The target is adenylyl-sulfate kinase from a bacterium of the candidate phyla, possibly just one domain of it.

Target sequence: MHKKTVIWITGLPGTGKTTLAKKVFSLIRLKVPAVFIDGDAVRKMTGNDLGYSVKDRIKNAYRISRLCKLLSDQGLVVVCATVSLFKEIHTWNRRNMPGLFEVFIDTPAHILHQRDRKKLYTKSKAGKITDLVGIHQSYDVPRDPHLIISNSQEKKNLLKRAQLIVESLRL

Starting nanobody sequence: QVQLQESGGGLVQPGGSLRLSCAASGDTSSLAFVGWYRQSPGKQRELVATIEKDGSTIHVYSVKGRFTISRENAKNAWYLQMNSLKPEDTGVYYCHAVSYSNRDSWGQGTQVTVSS

A model of the two together, with the target as the first chain:
């Protein structure tokens, strides 16, 4: 096993992290054995036994991190899309995954409100969603990510952004 | 073809600032991404930051609060403002451009040295 790589793509809900991560995965899997993990898939895999409280989100984030480590330790390149914006998770990942490559999509809250993908922010203001990270729950930004993506609005450049991430991995 | 020329490098003390400039000439209308790479002594060239025509950016390391990339489309020029410089920022900085047709262009590089 040459490299224990985990590409950890994180951001607030509505930042497009899963869409970017899927494109990165599609490029990586052409080169090396790779897997794709997202937070919703992990929730389903574990039987949907956790909710969206801060405690439950932290528990789920550790499940995601430990799964990523388990797979990468066996030689798979892991591409992960997750919110998991907790300092303790960021710290655990750095300490336990030496091949971590952390990408933070830093989209300001006002831009997310303007775009309102899946109507998350409109539903939250109307009281239809009461557990949205960034409105009802605090979050921690990663202290020292490898890449920060700011102000990304256009899907037409998605492939090129994914290519830049893959280039930076040196696989 | 696009030609790139860097300027603004030099010697600076730790905690200081530099502003790198890249001037582009030739067929500049098709540039999608413009960026800066650096090559530290004994290491391979690495991405520092890129910026798209719409102002979207990608940065490496803890560039938040230290390095800021900007782009003047009308002048075909791009900049890297580097604040709070550290000795580990020492290296040759190359401006880089990628066209919508995926053609790469590179500058010749400018030296940045951060030391007492």

Nothing here is measured in a lab: the structures are predicted, and each effect is judged by how a model rates the interface.

The first variant makes Asp54→Tyr/Tyr100→Asp in the nanobody, with numbering sequential along each chain. Asp54, in CDR2, has no steady partner, and Tyr100, in CDR3, only grazes target Asn157. Predicted binding is stronger, and the variant becomes the parent sequence, the base for further mutations. Tyr54 lies against target Lys156 and Asn157, while Asp100 makes a backbone hydrogen bond to target Lys160. Binder Ala32 gains a hydrogen bond to target Asn157 as binder Glu52 loses one. The ring plausibly adds buried surface, though either mutation could be responsible.

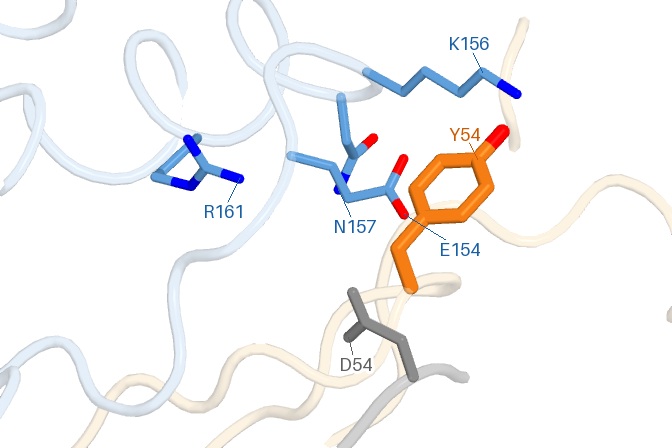
Asp54→Tyr, with the old side chain gray, the new one orange, and target Glu154, Lys156, Asn157 and Arg161 blue. Dashes in these pictures mark polar contacts in a single prediction; the text follows the consensus of the predictions, so the two can differ.

Ile58→Gln/Ser99→Glu changes a CDR2 residue resting on target Ile149 and Leu164, and a CDR3 residue that brushes target Lys160. The variant scores far below the parent sequence. The model cannot place it reliably, so there are no new contacts to read. A polar amide may be a poor partner for two aliphatic side chains, but the glutamate could also contribute.

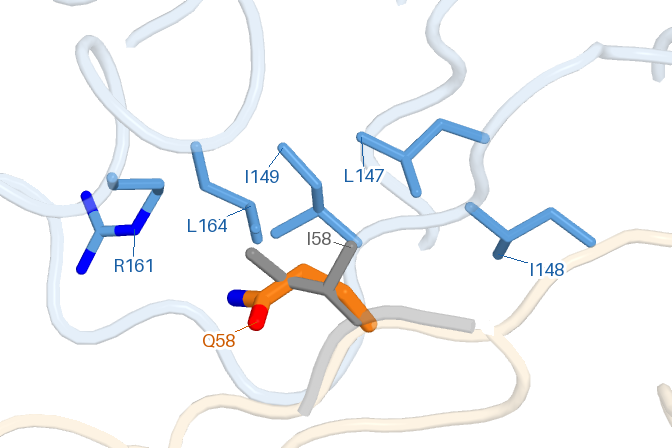
Ile58→Gln beside target Leu147, Ile148, Ile149, Arg161 and Leu164.

Thr50→Val/Gly55→Asp alters two CDR2 residues in faint contact with target Leu164 and Asn151, respectively. It comes out behind in the prediction. Val50 now sits against target Leu164, but Asp55 finds no lasting partner, and binder His59 loses its packing against target Ile148. Glycine allows backbone angles that other residues resist, so replacing it may strain the loop, although the valine cannot be ruled out.

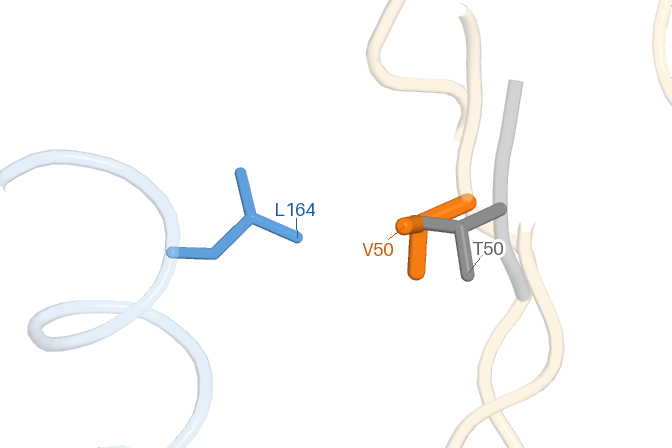
Thr50→Val next to target Leu164.

In Ser56→Lys/Ser99→Asn, the first serine, in CDR2, hydrogen-bonds to the backbone of target Ser150 and touches target Ser152, while the second just reaches target Lys160. Predicted binding is much weaker, and no dependable pose emerges. A long lysine may not fit where a small hydroxyl approaches the target's main chain, though its effect is not separated from that of Asn99.

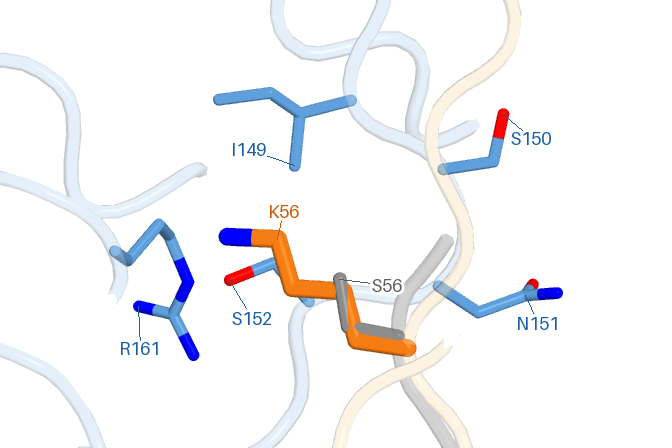
Ser56→Lys, laid onto the parent's pose, near target Ile149 through Ser152 and Arg161.

Ser56→Gln/Asp100→Phe replaces the same CDR2 serine along with the aspartate that has a backbone hydrogen bond to target Lys160. This variant falls far behind in the prediction, with its placement uncertain. Glutamine can form hydrogen bonds but may be too long here, and phenylalanine removes a negative charge near a lysine.

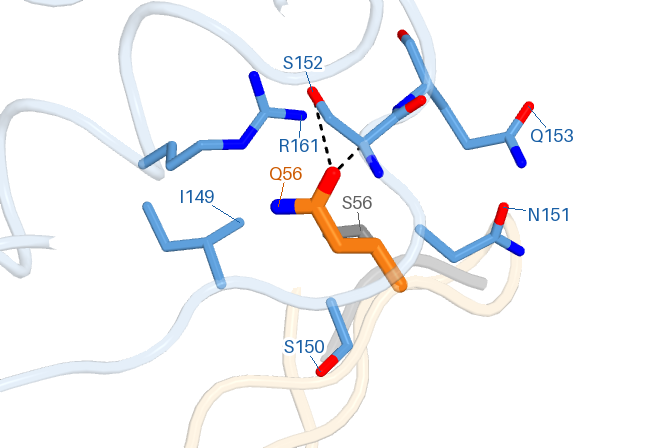
Ser56→Gln with target Ile149 through Gln153 and Arg161.

Gly55→Tyr/Ile58→Leu changes the glycine that skims target Asn151 and the isoleucine lying on target Ile149 and Leu164. It scores far below the parent sequence and yields no trustworthy complex. Tyrosine may crowd the loop. Leucine stays hydrophobic but branches farther from the backbone than isoleucine, so shape could matter as well.

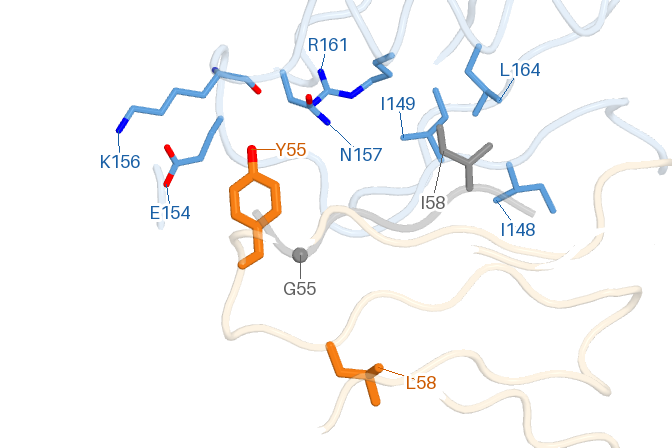
Gly55→Tyr/Ile58→Leu, laid onto the parent's pose, among target residues including Ile149, Lys156, Asn157 and Leu164.

Phe33→Met is a single CDR1 mutation of a ring that presses against Lys160, Arg161 and Leu164 on a target helix. The variant comes out ahead in the prediction and becomes the parent sequence, keeping Tyr54 and Asp100. Methionine touches the same residues, and binder Glu52 recovers its hydrogen bond to target Asn157. A flexible hydrophobic chain probably follows the helix surface more easily than a rigid ring, and may let its neighbors settle.

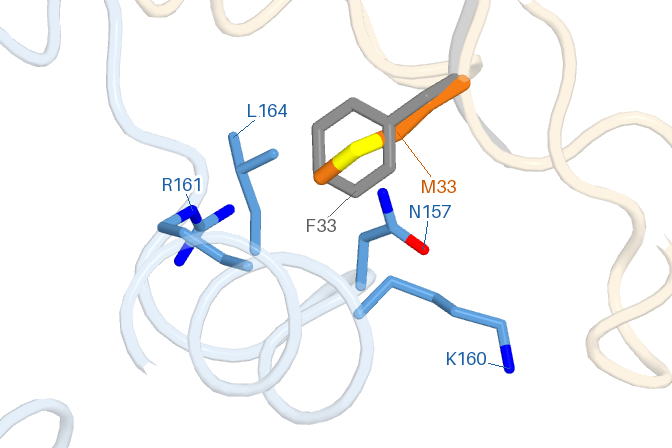
Phe33→Met against target Asn157, Lys160, Arg161 and Leu164.

Next comes Ser56→Asn/Ile58→Glu. In the current parent sequence, Ser56 hydrogen-bonds to the backbone of target Asn151 and Gln153, and Ile58 covers target Leu147, Ile149 and Leu164. Predicted binding is far weaker, with no convincing pose. Burying a carboxylate on a hydrophobic patch is costly and is a likely cause, though the loss of the serine may add to it.

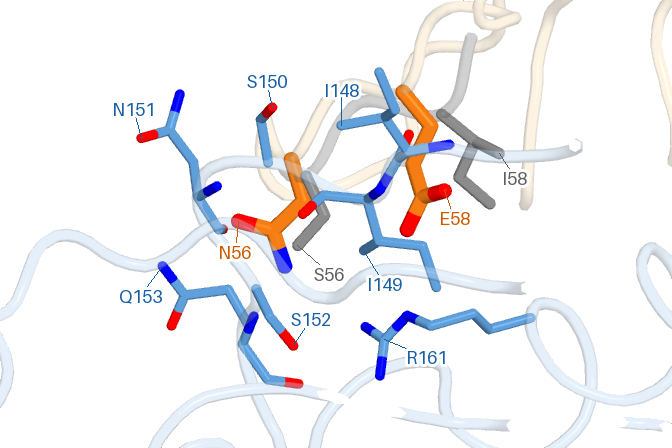
Ser56→Asn/Ile58→Glu, laid onto the parent's pose, by target Ile148 through Gln153 and Arg161.

Tyr54→Asp restores the starting residue in place of the ring that leans on target Lys156 and Asn157. The variant scores below the parent sequence. Asp54 makes a backbone hydrogen bond to target Ser152 and touches target Gln153, but binder Glu52 loses its bond to target Asn157, and binder Ile58 its contact with target Leu147. Because this mutation stands alone, it shows that the prediction prefers tyrosine here, perhaps because the ring helps position CDR2.

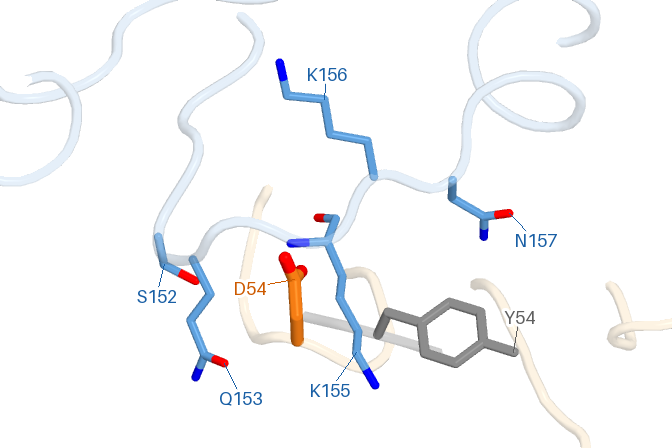
Tyr54→Asp near target Ser152, Gln153, Lys155, Lys156 and Asn157.

Ile58→Asn changes only the residue seated on target Leu147, Ile149 and Leu164. It comes out far behind in the prediction, and the model no longer settles on a binding arrangement. A mutation at this position is therefore enough to disrupt the modelled interface. The amide would presumably shed water without finding hydrogen-bond partners in return.

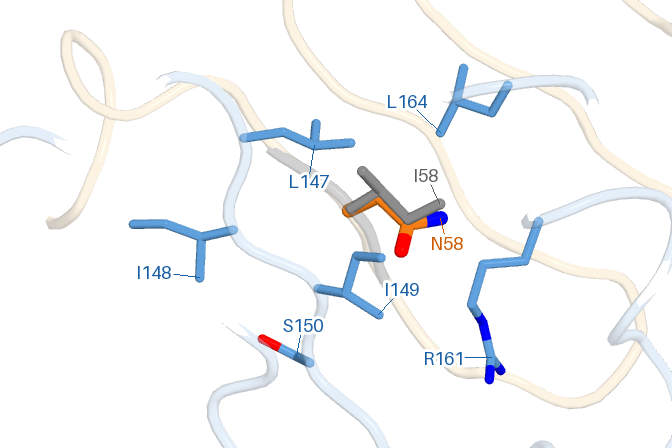
Ile58→Asn facing target Leu147 through Ser150, Arg161 and Leu164.

Ile58→Thr/Asn102→Thr replaces that isoleucine together with a CDR3 asparagine that hydrogen-bonds to target Lys160. The variant scores about level with the parent sequence, which is retained. Thr58 keeps the isoleucine's partners, while Thr102 hardly reaches target Lys160, and the backbone bond to that lysine passes from binder Asp100 to Ser99. Threonine, like isoleucine, branches at its beta carbon and offers a methyl group. That shared shape may explain why it is tolerated, although the two mutations could be offsetting each other.

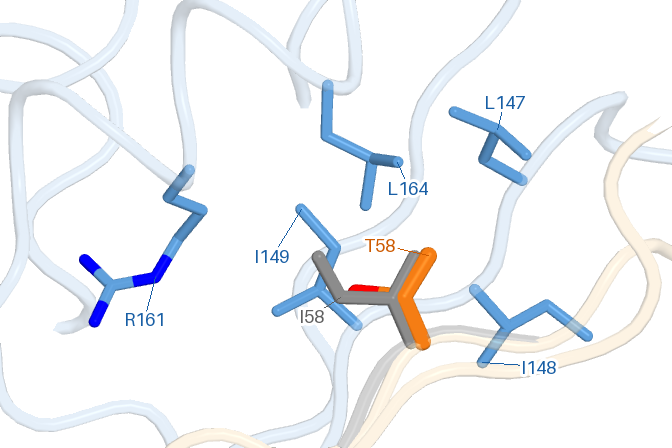
Ile58→Thr with target Leu147, Ile148, Ile149, Arg161 and Leu164.

In Thr57→Asn/Asn102→Glu, the CDR2 threonine pairs backbone to backbone with target Ser150, and the asparagine bonds to target Lys160. Predicted binding is much weaker. Asn57 preserves the pairing and even adds a hydrogen bond to target Ser150. Glu102, however, only grazes target Leu159, and binder Asp100 also loses its bond to target Lys160. The loosening of CDR3 from that lysine is a possible cause, and an acid placed nearby evidently does not guarantee a salt bridge.

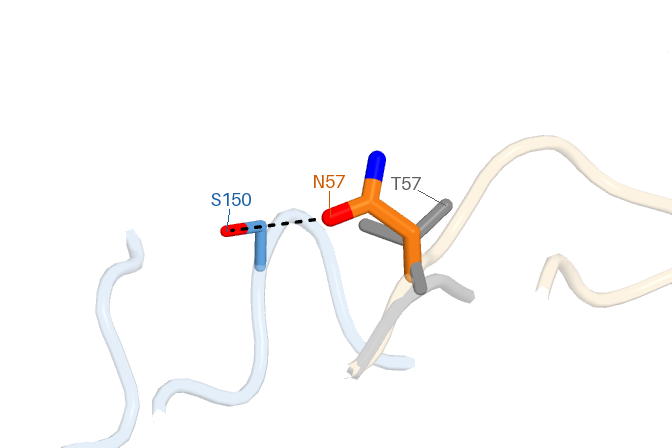
Thr57→Asn beside target Ser150.

Glu52→Tyr/Asn102→Asp changes the same asparagine and a CDR2 glutamate that hydrogen-bonds to target Asn157 and forms a salt bridge with target Arg161. The variant scores far below the parent sequence and cannot be positioned with confidence. Tyrosine adds bulk and cannot make the salt bridge, but Asp102 is also suspect, since the variant with glutamate there fares similarly.

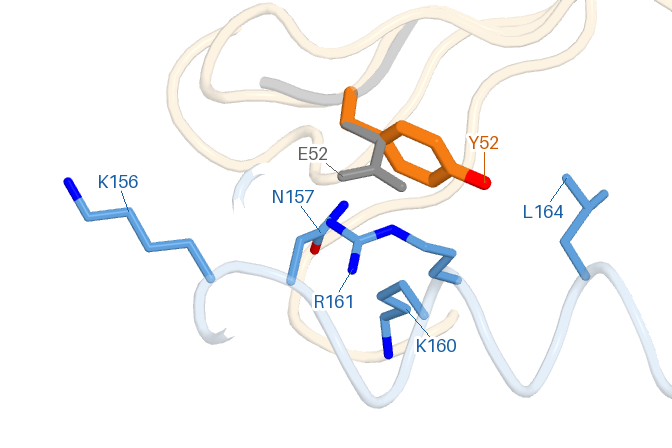
Glu52→Tyr, laid onto the parent's pose, near target Lys156, Asn157, Lys160, Arg161 and Leu164.

Ala32→Lys/Thr57→Asn alters a CDR1 alanine that touches target Lys160 and has a backbone hydrogen bond to target Asn157, plus the threonine paired with target Ser150. It lands far behind in the prediction. Lys32 and Asn57 make only glancing contact with target Asn157 and Ser150, respectively, and binder Met33, His59 and Asp100 all lose contacts. A long positive side chain near target Lys160 and Arg161 may push the binder away, though Asn57 may share the blame.

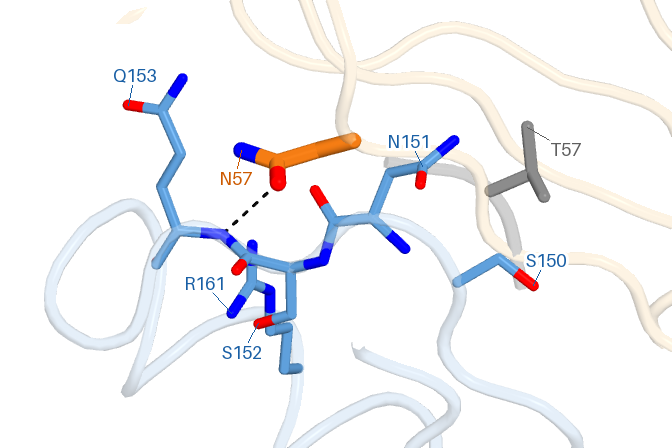
Thr57→Asn, with the parent laid onto the new pose, by target Ser150 through Gln153 and Arg161.

Thr57→Ile/His59→Ile changes two CDR2 residues whose backbones pair with target Ser150 and Ile148, respectively; the histidine also rests against that isoleucine. Predicted binding is stronger, and both mutations enter the parent sequence. The backbone bonds persist and neither isoleucine gains a partner, so the contacts do not explain the gain. Isoleucine favors extended strands and may steady this segment for pairing.

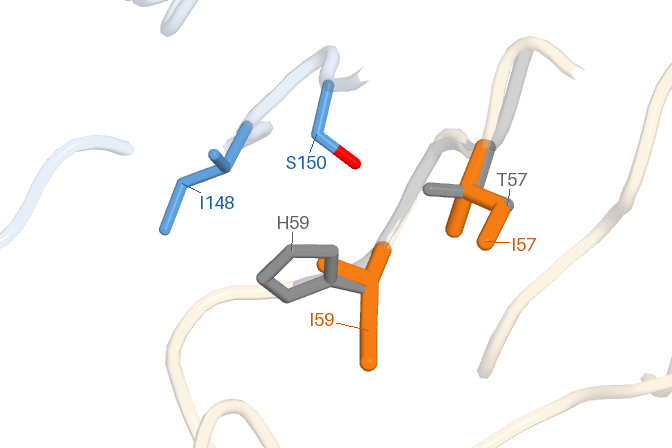
Thr57→Ile/His59→Ile alongside target Ile148 and Ser150.

This variant is the best design overall and scores far above the starting nanobody, with a confidently predicted interface. It carries Phe33→Met/Asp54→Tyr/Thr57→Ile/His59→Ile/Tyr100→Asp.

Final sequence: QVQLQESGGGLVQPGGSLRLSCAASGDTSSLAMVGWYRQSPGKQRELVATIEKYGSIIIVYSVKGRFTISRENAKNAWYLQMNSLKPEDTGVYYCHAVSDSNRDSWGQGTQVTVSS

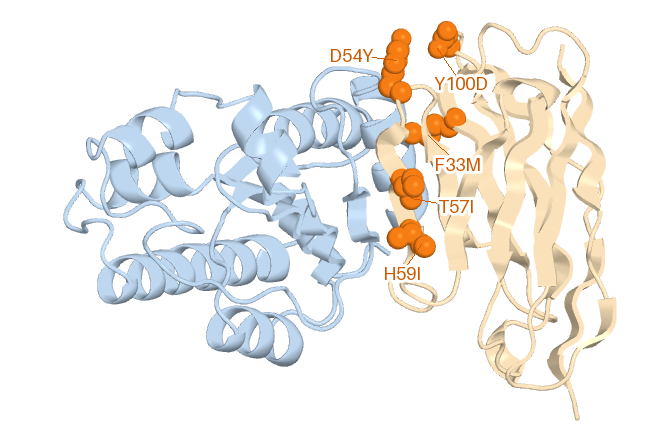
The whole final complex, with the target pale blue, the binder pale orange, and side chains that differ from the start as orange spheres.

The predictions favor a binder that pairs CDR2 with the target strand from Leu147 to Ser150 while covering the neighboring helix. Binder positions 57 and 59 supply the backbone hydrogen bonds and do best as a pair of isoleucines. Between them, position 58 appears to need a beta-branched side chain, isoleucine or possibly threonine, against target Leu147, Ile149 and Leu164. Small residues at binder positions 55 and 56 follow the adjoining target loop, and tyrosine is preferred to aspartate at 54.

Along the helix, the predictions favor methionine over phenylalanine at binder position 33. The best design also keeps a small Ala32, uses Glu52 to pair with target Arg161, and holds target Lys160 through Asp100 and Asn102. Its framework adds contacts that no variant tests, including Tyr61 on target Arg143 to Pro145, and Gln44 and Arg45 on target Arg170.

The clearest thing to avoid is asparagine at binder position 58, and probably glutamine or glutamate there too. Larger residues at 32, 55 or 56, asparagine at 57, replacement of Glu52 or Ser99, phenylalanine at 100 and acids at 102 all accompany weaker predicted binding, but each is tested only alongside another mutation, so those warnings are less certain.